# Reshaping a helical minibinder against proteasome assembly chaperone 3

The starting design was a 67-residue, three-helix minibinder lying across the strands and neighbouring loops of proteasome assembly chaperone 3 from Chlamydomonadales. All structures and binding outcomes described here were computed, not measured.

Target sequence: MEAAEAPGAPSGFPVRNRIFARLINGVTTNFVWNLYLDHLLLIITQIGTVGTVISARQDATFDGRTTFSTSVVLGKRDDPPLELAARQLVQALGELGHSKPITLCLGLRELTPPAVRELVAAVRQDNAWS

Starting binder: SYEEFKKFFTKVYEYVIKQAKTKEAKEQAKKDKADFLEFAKKNKDKPADELIKEYLKALQRKAELNQ

Backbone model:
């Protein structure tokens, strides 16, 4: 006997959306957070670029450490600066307590180490979900 | 270009739909995809960089209305 399906999650459980802009390495950069019930979509884009889609999900931990595996879903695959940026963003999200699977859409023009640090800082600053 | 803009976000939403596990998350992502496609149709004559800005504005307005 299958369990009766409850009506879906409480009515009005929404995609939580947050959109803001920051200057990253002098370039206006837009951040879009779409928080689905079991998935985080984070779009980070600079004007004129749509970029690369990267999937990240939490690995099974093997010594109490949380790690994420990342993979390129769409776009240029062999791009070390982009892969570093994605890894650092995903690590920061994990440190902030985001454990859901993450889809990152990165449309960024220049990924120098200082720019990556600014991106991570912006993500940390906006993590106040009240 | 417009076609690249449209293809990119279409694939993003399709990927989220595939990866979401709950029916509620899948249905919301499908609605987001439909909203994006309607936006793209209405704005097909704009330059690609303006499309991104305008789409982000549309998302911001939607987020404010859903508060």
């Amino acid at each position: 006997m299958e369990a009766a399906e409850a009506p879906g999650a409480p009515s009005g459980f929404p995609v939580r959306n947050r959109i803001f802009a920051r200057l990253i390495n002098g370039v206006t950069t837009n951040f879009v957070w779409n928080l689905y019930l079991d998935h985080l979509l984070l779009i980070i884009t600079q004007i004129g670029t749509v970029g690369t889609v990267i999937s990240a999900r939490q690995d099974a931990t093997f010594d109490g450490r949380t790690t994420f595996s990342t993979s390129v879903v769409l776009g240029k695959r062999d791009d070390p600066p982009l892969e570093l940026a994605a890894r650092q963003l995903v690590q920061a999200l994990g440190e902030l307590g985001h454990s859901k699977p993450i889809t990152l859409c990165l449309g960024l023009r220049e990924l120098t180490p200082p720019a990556v640090r600014e991106l991570v800082a912006a993500v940390r600053q906006d993590n106040a979900w009240s | 270009s417009y076609e690249e803009f449209k293809k990119f976000f279409t694939k993003v939403y399709e990927y989220v739909i595939k990866q979401a596990k709950t029916k509620e998350a899948k249905e919301q992502a499908k609605k987001d995809k439909a909203d994006f496609l309607e936006f793209a149709k209405k704005n097909k004559d704009k330059p690609a960089d303006e499309l991104i800005k305008e789409y982000l504005k549309a998302l911001q307005r939607k987020a404010e209305l859903n508060q």

On helix 1, Val12 packed against the target's Leu41 and Cys105, and Tyr15 hydrogen-bonded to its Ser55. Helix 2 gathered around target Tyr36, while helix 3 ran past target Ile47, Asn30, Ile19 and Asn17. Each round began from the current lead, the best design so far, and was ranked against it on predicted binding.

## Round 1: V12F

The V12F swap ranked lower and was dropped. Valine had rested on the target's Leu41 and Cys105, but with phenylalanine the binder could not be placed reliably. A rigid aromatic ring may be too bulky for this spot beneath helix 1.

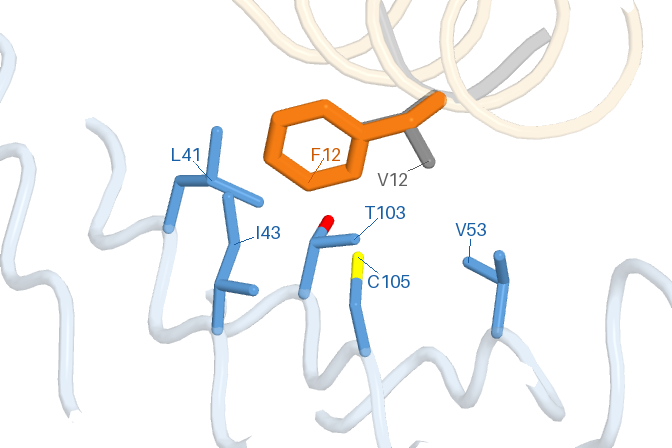
V12F overlaid on the earlier pose near target Leu41 and Cys105, with the old side chain gray, the new one orange and target residues blue. In every panel, a dashed line is a polar contact in that particular model; the text follows the consensus of the predictions, so the two can differ.

## Round 2: A25S and Q28L

Together, A25S and Q28L ranked higher and became the current lead. On helix 2, Ala25 had only grazed the target, whereas serine hydrogen-bonded to target Asp38 and the backbone of Leu37. Leu28 kept glutamine's contacts with target Val15 and Tyr36, offering them a more hydrophobic surface. Either swap could account for the gain.

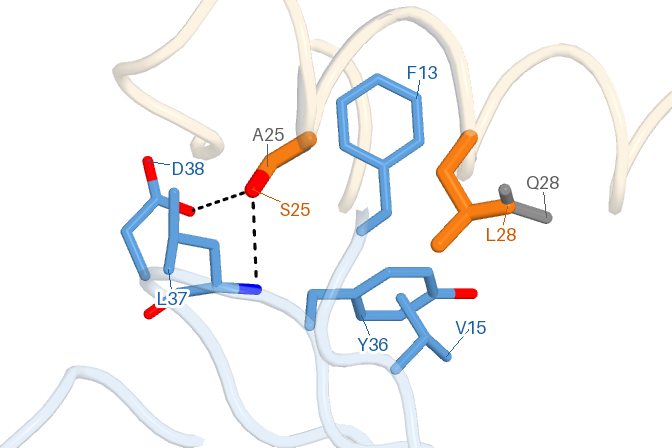
A25S and Q28L beside target Val15, Tyr36, Leu37 and Asp38.

## Round 3: V12M and N66K

Pairing V12M with N66K left the ranking about level, and neither was kept. Methionine retained valine's contacts and also reached target Ile43 and Val53, while Lys66, at the end of helix 3, just brushed target Asn17. A flexible chain apparently fitted at position 12 where a ring had not.

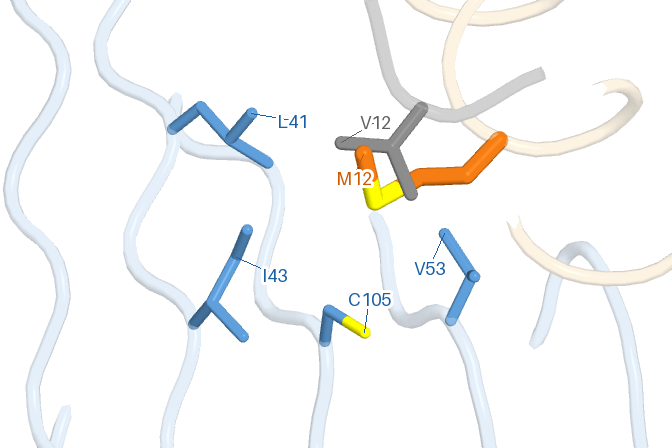
V12M among target Leu41, Ile43, Val53 and Cys105.

## Round 4: L59Y

With L59Y the design ranked lower, so leucine stayed. Leu59, on helix 3, had packed against target Ile19. Tyrosine instead lay against target Val32 and hydrogen-bonded to Asn17 and Asn34. The richer contacts do not explain the loss, though burying polar groups in place of a hydrophobic pairing may have carried a cost.

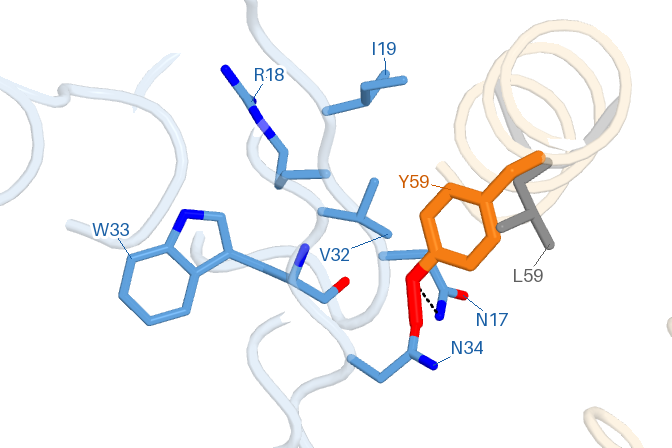
L59Y near target Asn17, Ile19, Val32 and Asn34.

## Round 5: A20I

A20I ranked higher and was carried forward. In the loop after helix 1, alanine had scarcely reached target Asp38, while isoleucine packed against target Tyr36 and His39. Ser25 also settled onto Tyr36 but lost its hydrogen bond to Asp38, and Asp32 packed less against the ring. Filling space beside the aromatic residues probably outweighed those losses.

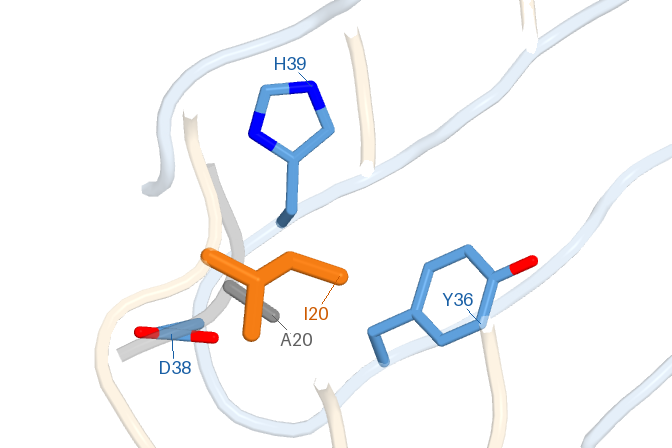
A20I beside target Tyr36, Asp38 and His39.

## Round 6: S25M and D32A

The combination of S25M and D32A ranked far lower and was discarded. Met25 packed on target Tyr36 and Leu37 but gave up serine's hydrogen bond to the Leu37 backbone. Ala32 lost aspartate's salt bridge to target Arg16 and hydrogen bond to Tyr36. Helix 2 had shed polar anchors at both positions, and either loss could have been decisive.

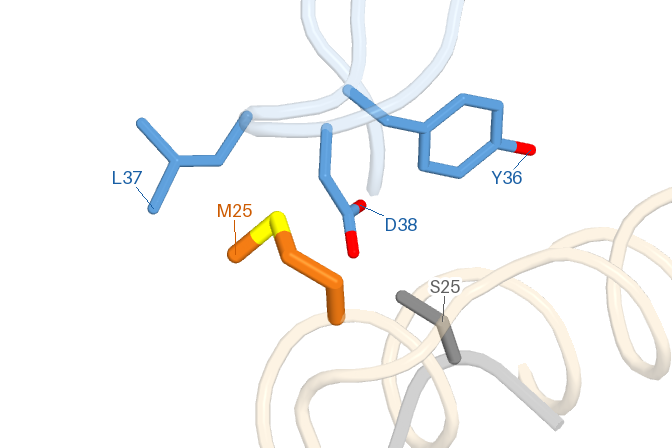
S25M against target Tyr36, Leu37 and Asp38.

## Round 7: Q19Y, S25V and D32L

Swapping in Q19Y, S25V and D32L also ranked far lower, leaving the current lead in place. No dependable pose emerged. Valine and leucine could not supply the side-chain hydrogen bonds of Ser25 and Asp32, and Gln19, on helix 1, had touched target His39 and hydrogen-bonded to Arg57. The blame could not be divided among them.

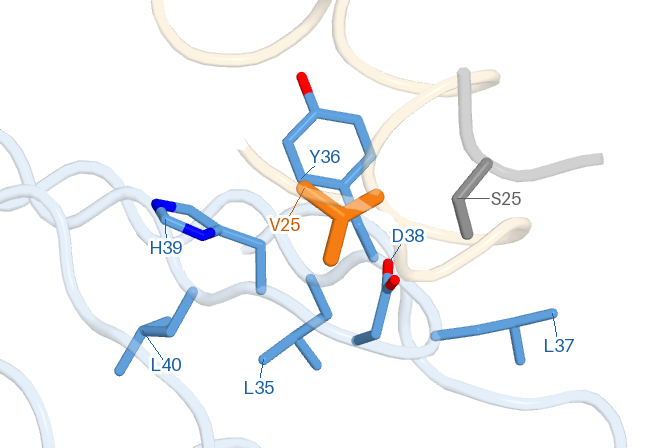
S25V overlaid on the earlier pose near target Tyr36, Leu37 and Asp38.

## Round 8: Y15R and A29Y

A variant carrying Y15R and A29Y ranked far lower and was set aside. Its placement was uncertain. Tyr15 had hydrogen-bonded to target Ser55 and covered Val73 and Thr103, a role that a flexible, charged arginine might fill poorly. Ala29 had sat against target Tyr36, possibly leaving no room for another ring.

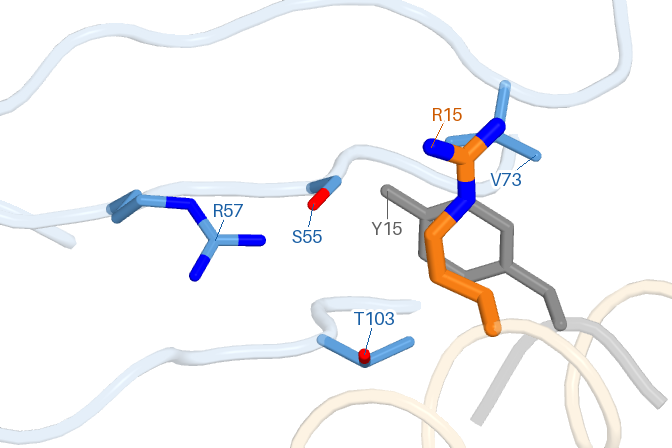
Y15R near target Ser55, Arg57, Val73 and Thr103.

## Round 9: A48L, L56M and Q67N

The trio A48L, L56M and Q67N ranked higher and formed the new current lead. On helix 3, Leu48 reached target Gly48, with which alanine had made no lasting contact. Met56 kept leucine's contact with target Asn30 and extended to Val32, while the terminal Asn67 lightly met target Ala6 and Arg16. Binder Phe9 and Leu59 also gained packing, on target Ile43 and Val32 respectively. Fuller hydrophobic coverage plausibly helped, though no swap was tested alone here.

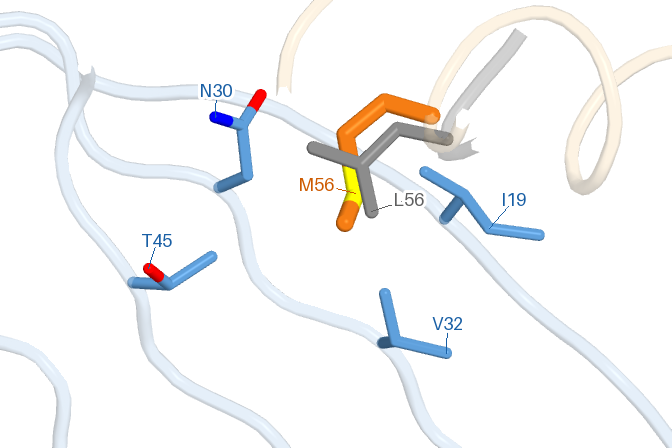
L56M near target Ile19, Asn30, Val32 and Thr45.

## Round 10: F9M, E24L and D49Q

F9M, E24L and D49Q together ranked far lower, and none was retained. The variant had no trustworthy pose. Phe9 had packed on target Ile43 and Asp49 on target Ile47, while Glu24 had lacked a steady partner. Losing the aromatic ring is one candidate cause, but removing acidic residues could also have mattered.

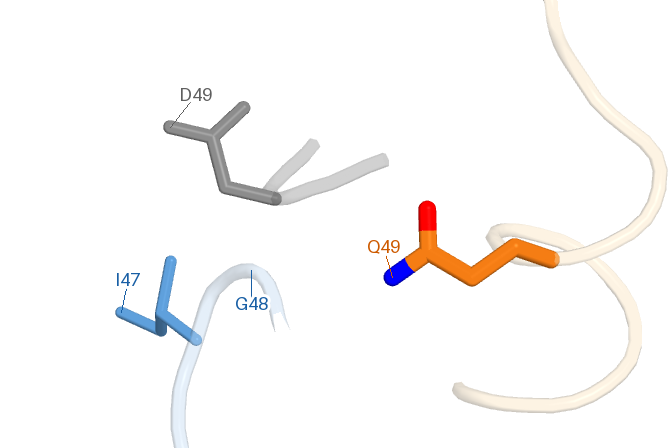
D49Q overlaid on the earlier pose beside target Ile47 and Gly48.

## Round 11: F8V and I52D

With F8V and I52D the design ranked higher, and both were adopted. Phe8 had covered target Val50, Gly51, Val53 and Cys105, whereas valine only skimmed Thr49 and Val50. On helix 3, Ile52 had leaned on target Ile47; aspartate hydrogen-bonded to target Asn30 and packed against Gly48. Binder Asn67 also gained a hydrogen bond to the target's Asn17 backbone. The new polar contacts may have paid for the lost packing, or the smaller residue may have let the helices seat better.

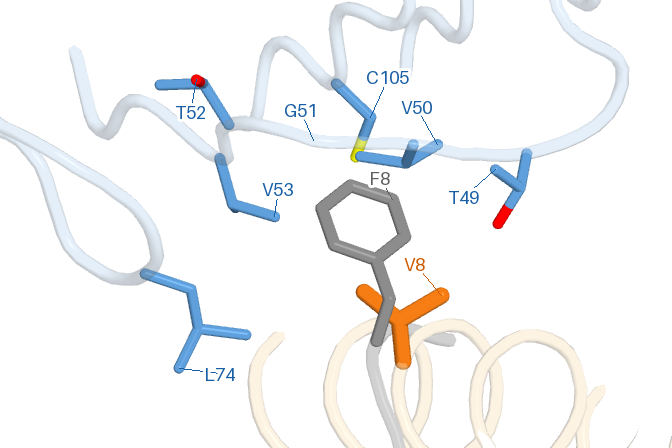
F8V near target Thr49, Val50, Val53 and Cys105.

## Round 12: L28E

On its own, L28E ranked far lower and was rejected. Leucine had packed against target Arg16 and Tyr36, and with glutamate the binder found no convincing position. Despite the nearby positive charge, this site seemed to prefer a nonpolar group against the tyrosine ring and the arginine's aliphatic stem.

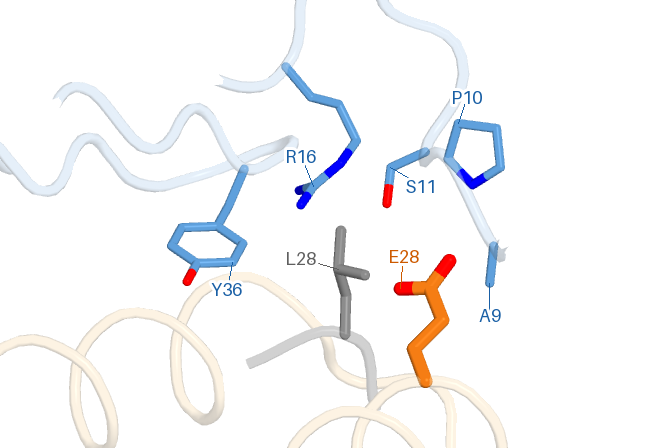
L28E overlaid on the earlier pose near target Ser11, Arg16 and Tyr36.

## Round 13: L28Q and D52E

Combining L28Q with D52E ranked far lower, so the current lead stood. The pose was again unreliable. Glutamine restored the starting residue, putting a polar group where leucine had met target Arg16 and Tyr36. Glutamate preserved the charge at position 52, but its extra length may have spoiled the hydrogen bond to target Asn30. Their separate effects remained unknown.

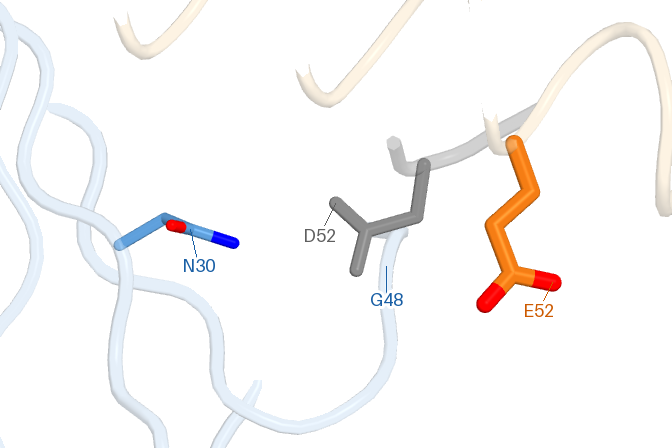
D52E overlaid on the earlier pose beside target Asn30 and Gly48.

## Round 14: D32Y

The single swap D32Y ranked far lower and was not kept. Tyrosine packed against target Val15, Asn17 and Tyr36 and hydrogen-bonded to Asn17, but aspartate's bond to Tyr36 disappeared. Binder Asn66 lost its own hydrogen bond to Asn17, and binder Tyr13 came off target Leu41. Every replacement of Asp32 had accompanied a large drop, suggesting that its short, polar side chain mattered more than added surface.

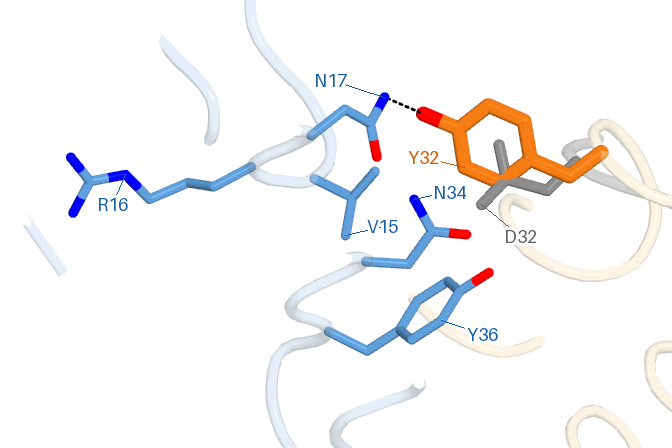
D32Y among target Val15, Arg16, Asn17 and Tyr36.

## Round 15: M56L

Reverting with M56L ranked far lower, and methionine remained. Met56 had spanned target Asn30 and Val32; with leucine, no clear pose was found. Leucine had served in earlier designs, so the remodelled interface had probably come to depend on methionine's longer, unbranched reach.

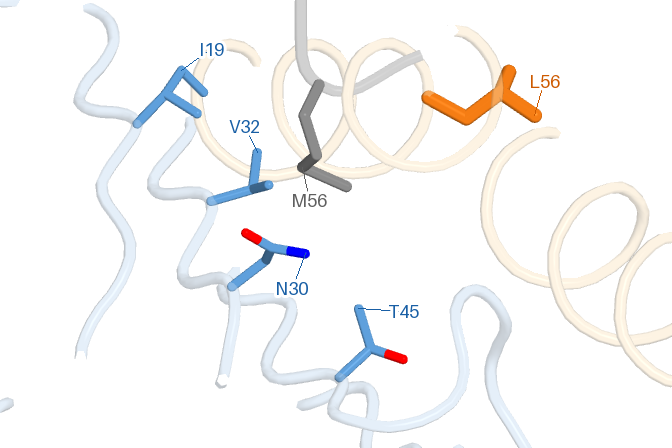
M56L overlaid on the earlier pose near target Ile19, Asn30 and Val32.

## Round 16: Q19M and E24Q

Q19M with E24Q ranked far lower, and both were dropped. The variant could not be positioned with any certainty. Gln19 had rested on target His39, and Glu24 had only a glancing contact with target Ser11. These modest contacts do not explain so large a fall.

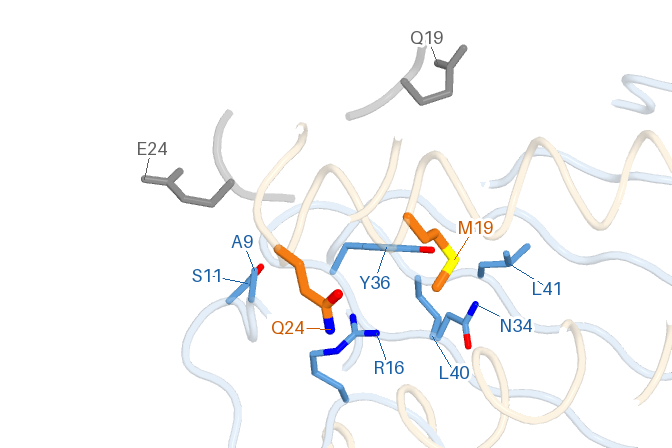
Q19M and E24Q overlaid on the earlier pose, with target Ser11, Arg16, Tyr36 and Leu41.

## The final design

The best design was the one from round 11, carrying F8V, A20I, A25S, Q28L, A48L, I52D, L56M and Q67N. It ranked far higher than the start in predicted binding, and its interface was modelled with confidence.

Final binder: SYEEFKKVFTKVYEYVIKQIKTKESKELAKKDKADFLEFAKKNKDKPLDELDKEYMKALQRKAELNN

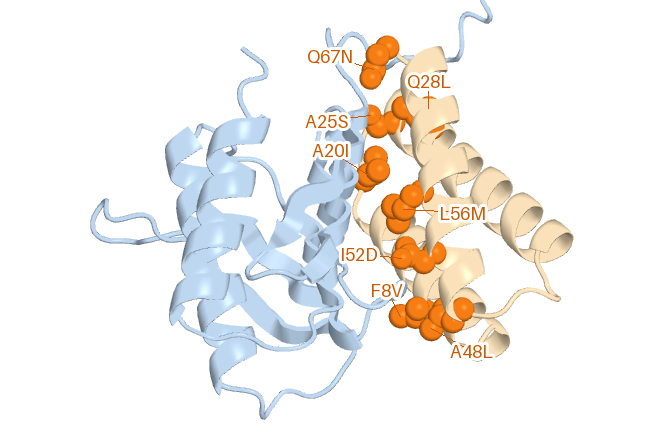
The whole final complex, with the target pale blue, the binder pale orange and side chains that differ from the start as orange spheres.

## What this target wants from a binder

The predictions favor surrounding target Tyr36 with nonpolar side chains at binder positions 16, 20, 28 and 29, with isoleucine at 20 and leucine at 28. Short polar residues complete that patch: Ser25 bonds to the target's Leu37 backbone, and Asp32 to Tyr36. The binder's loop backbone at 21 and 22 holds target Asp38.

Along helix 1, the models favor Phe9 over target Ile43, a nonaromatic hydrophobic residue at 12 over Leu41 and Cys105, and Tyr15 bonded to Ser55. A large ring at position 8 appears dispensable. Along helix 3, they favor Asp52 at target Asn30, Met56 and Leu59 over Val32, and terminal asparagines bonding to Asn17.

The computed results argue against aromatic rings at 12, 32 and 59, an acid at 28, and leucine at 56 in the final setting. Trading the polar anchors for hydrophobic bulk also fared poorly, and extra contacts alone did not reliably improve predicted binding.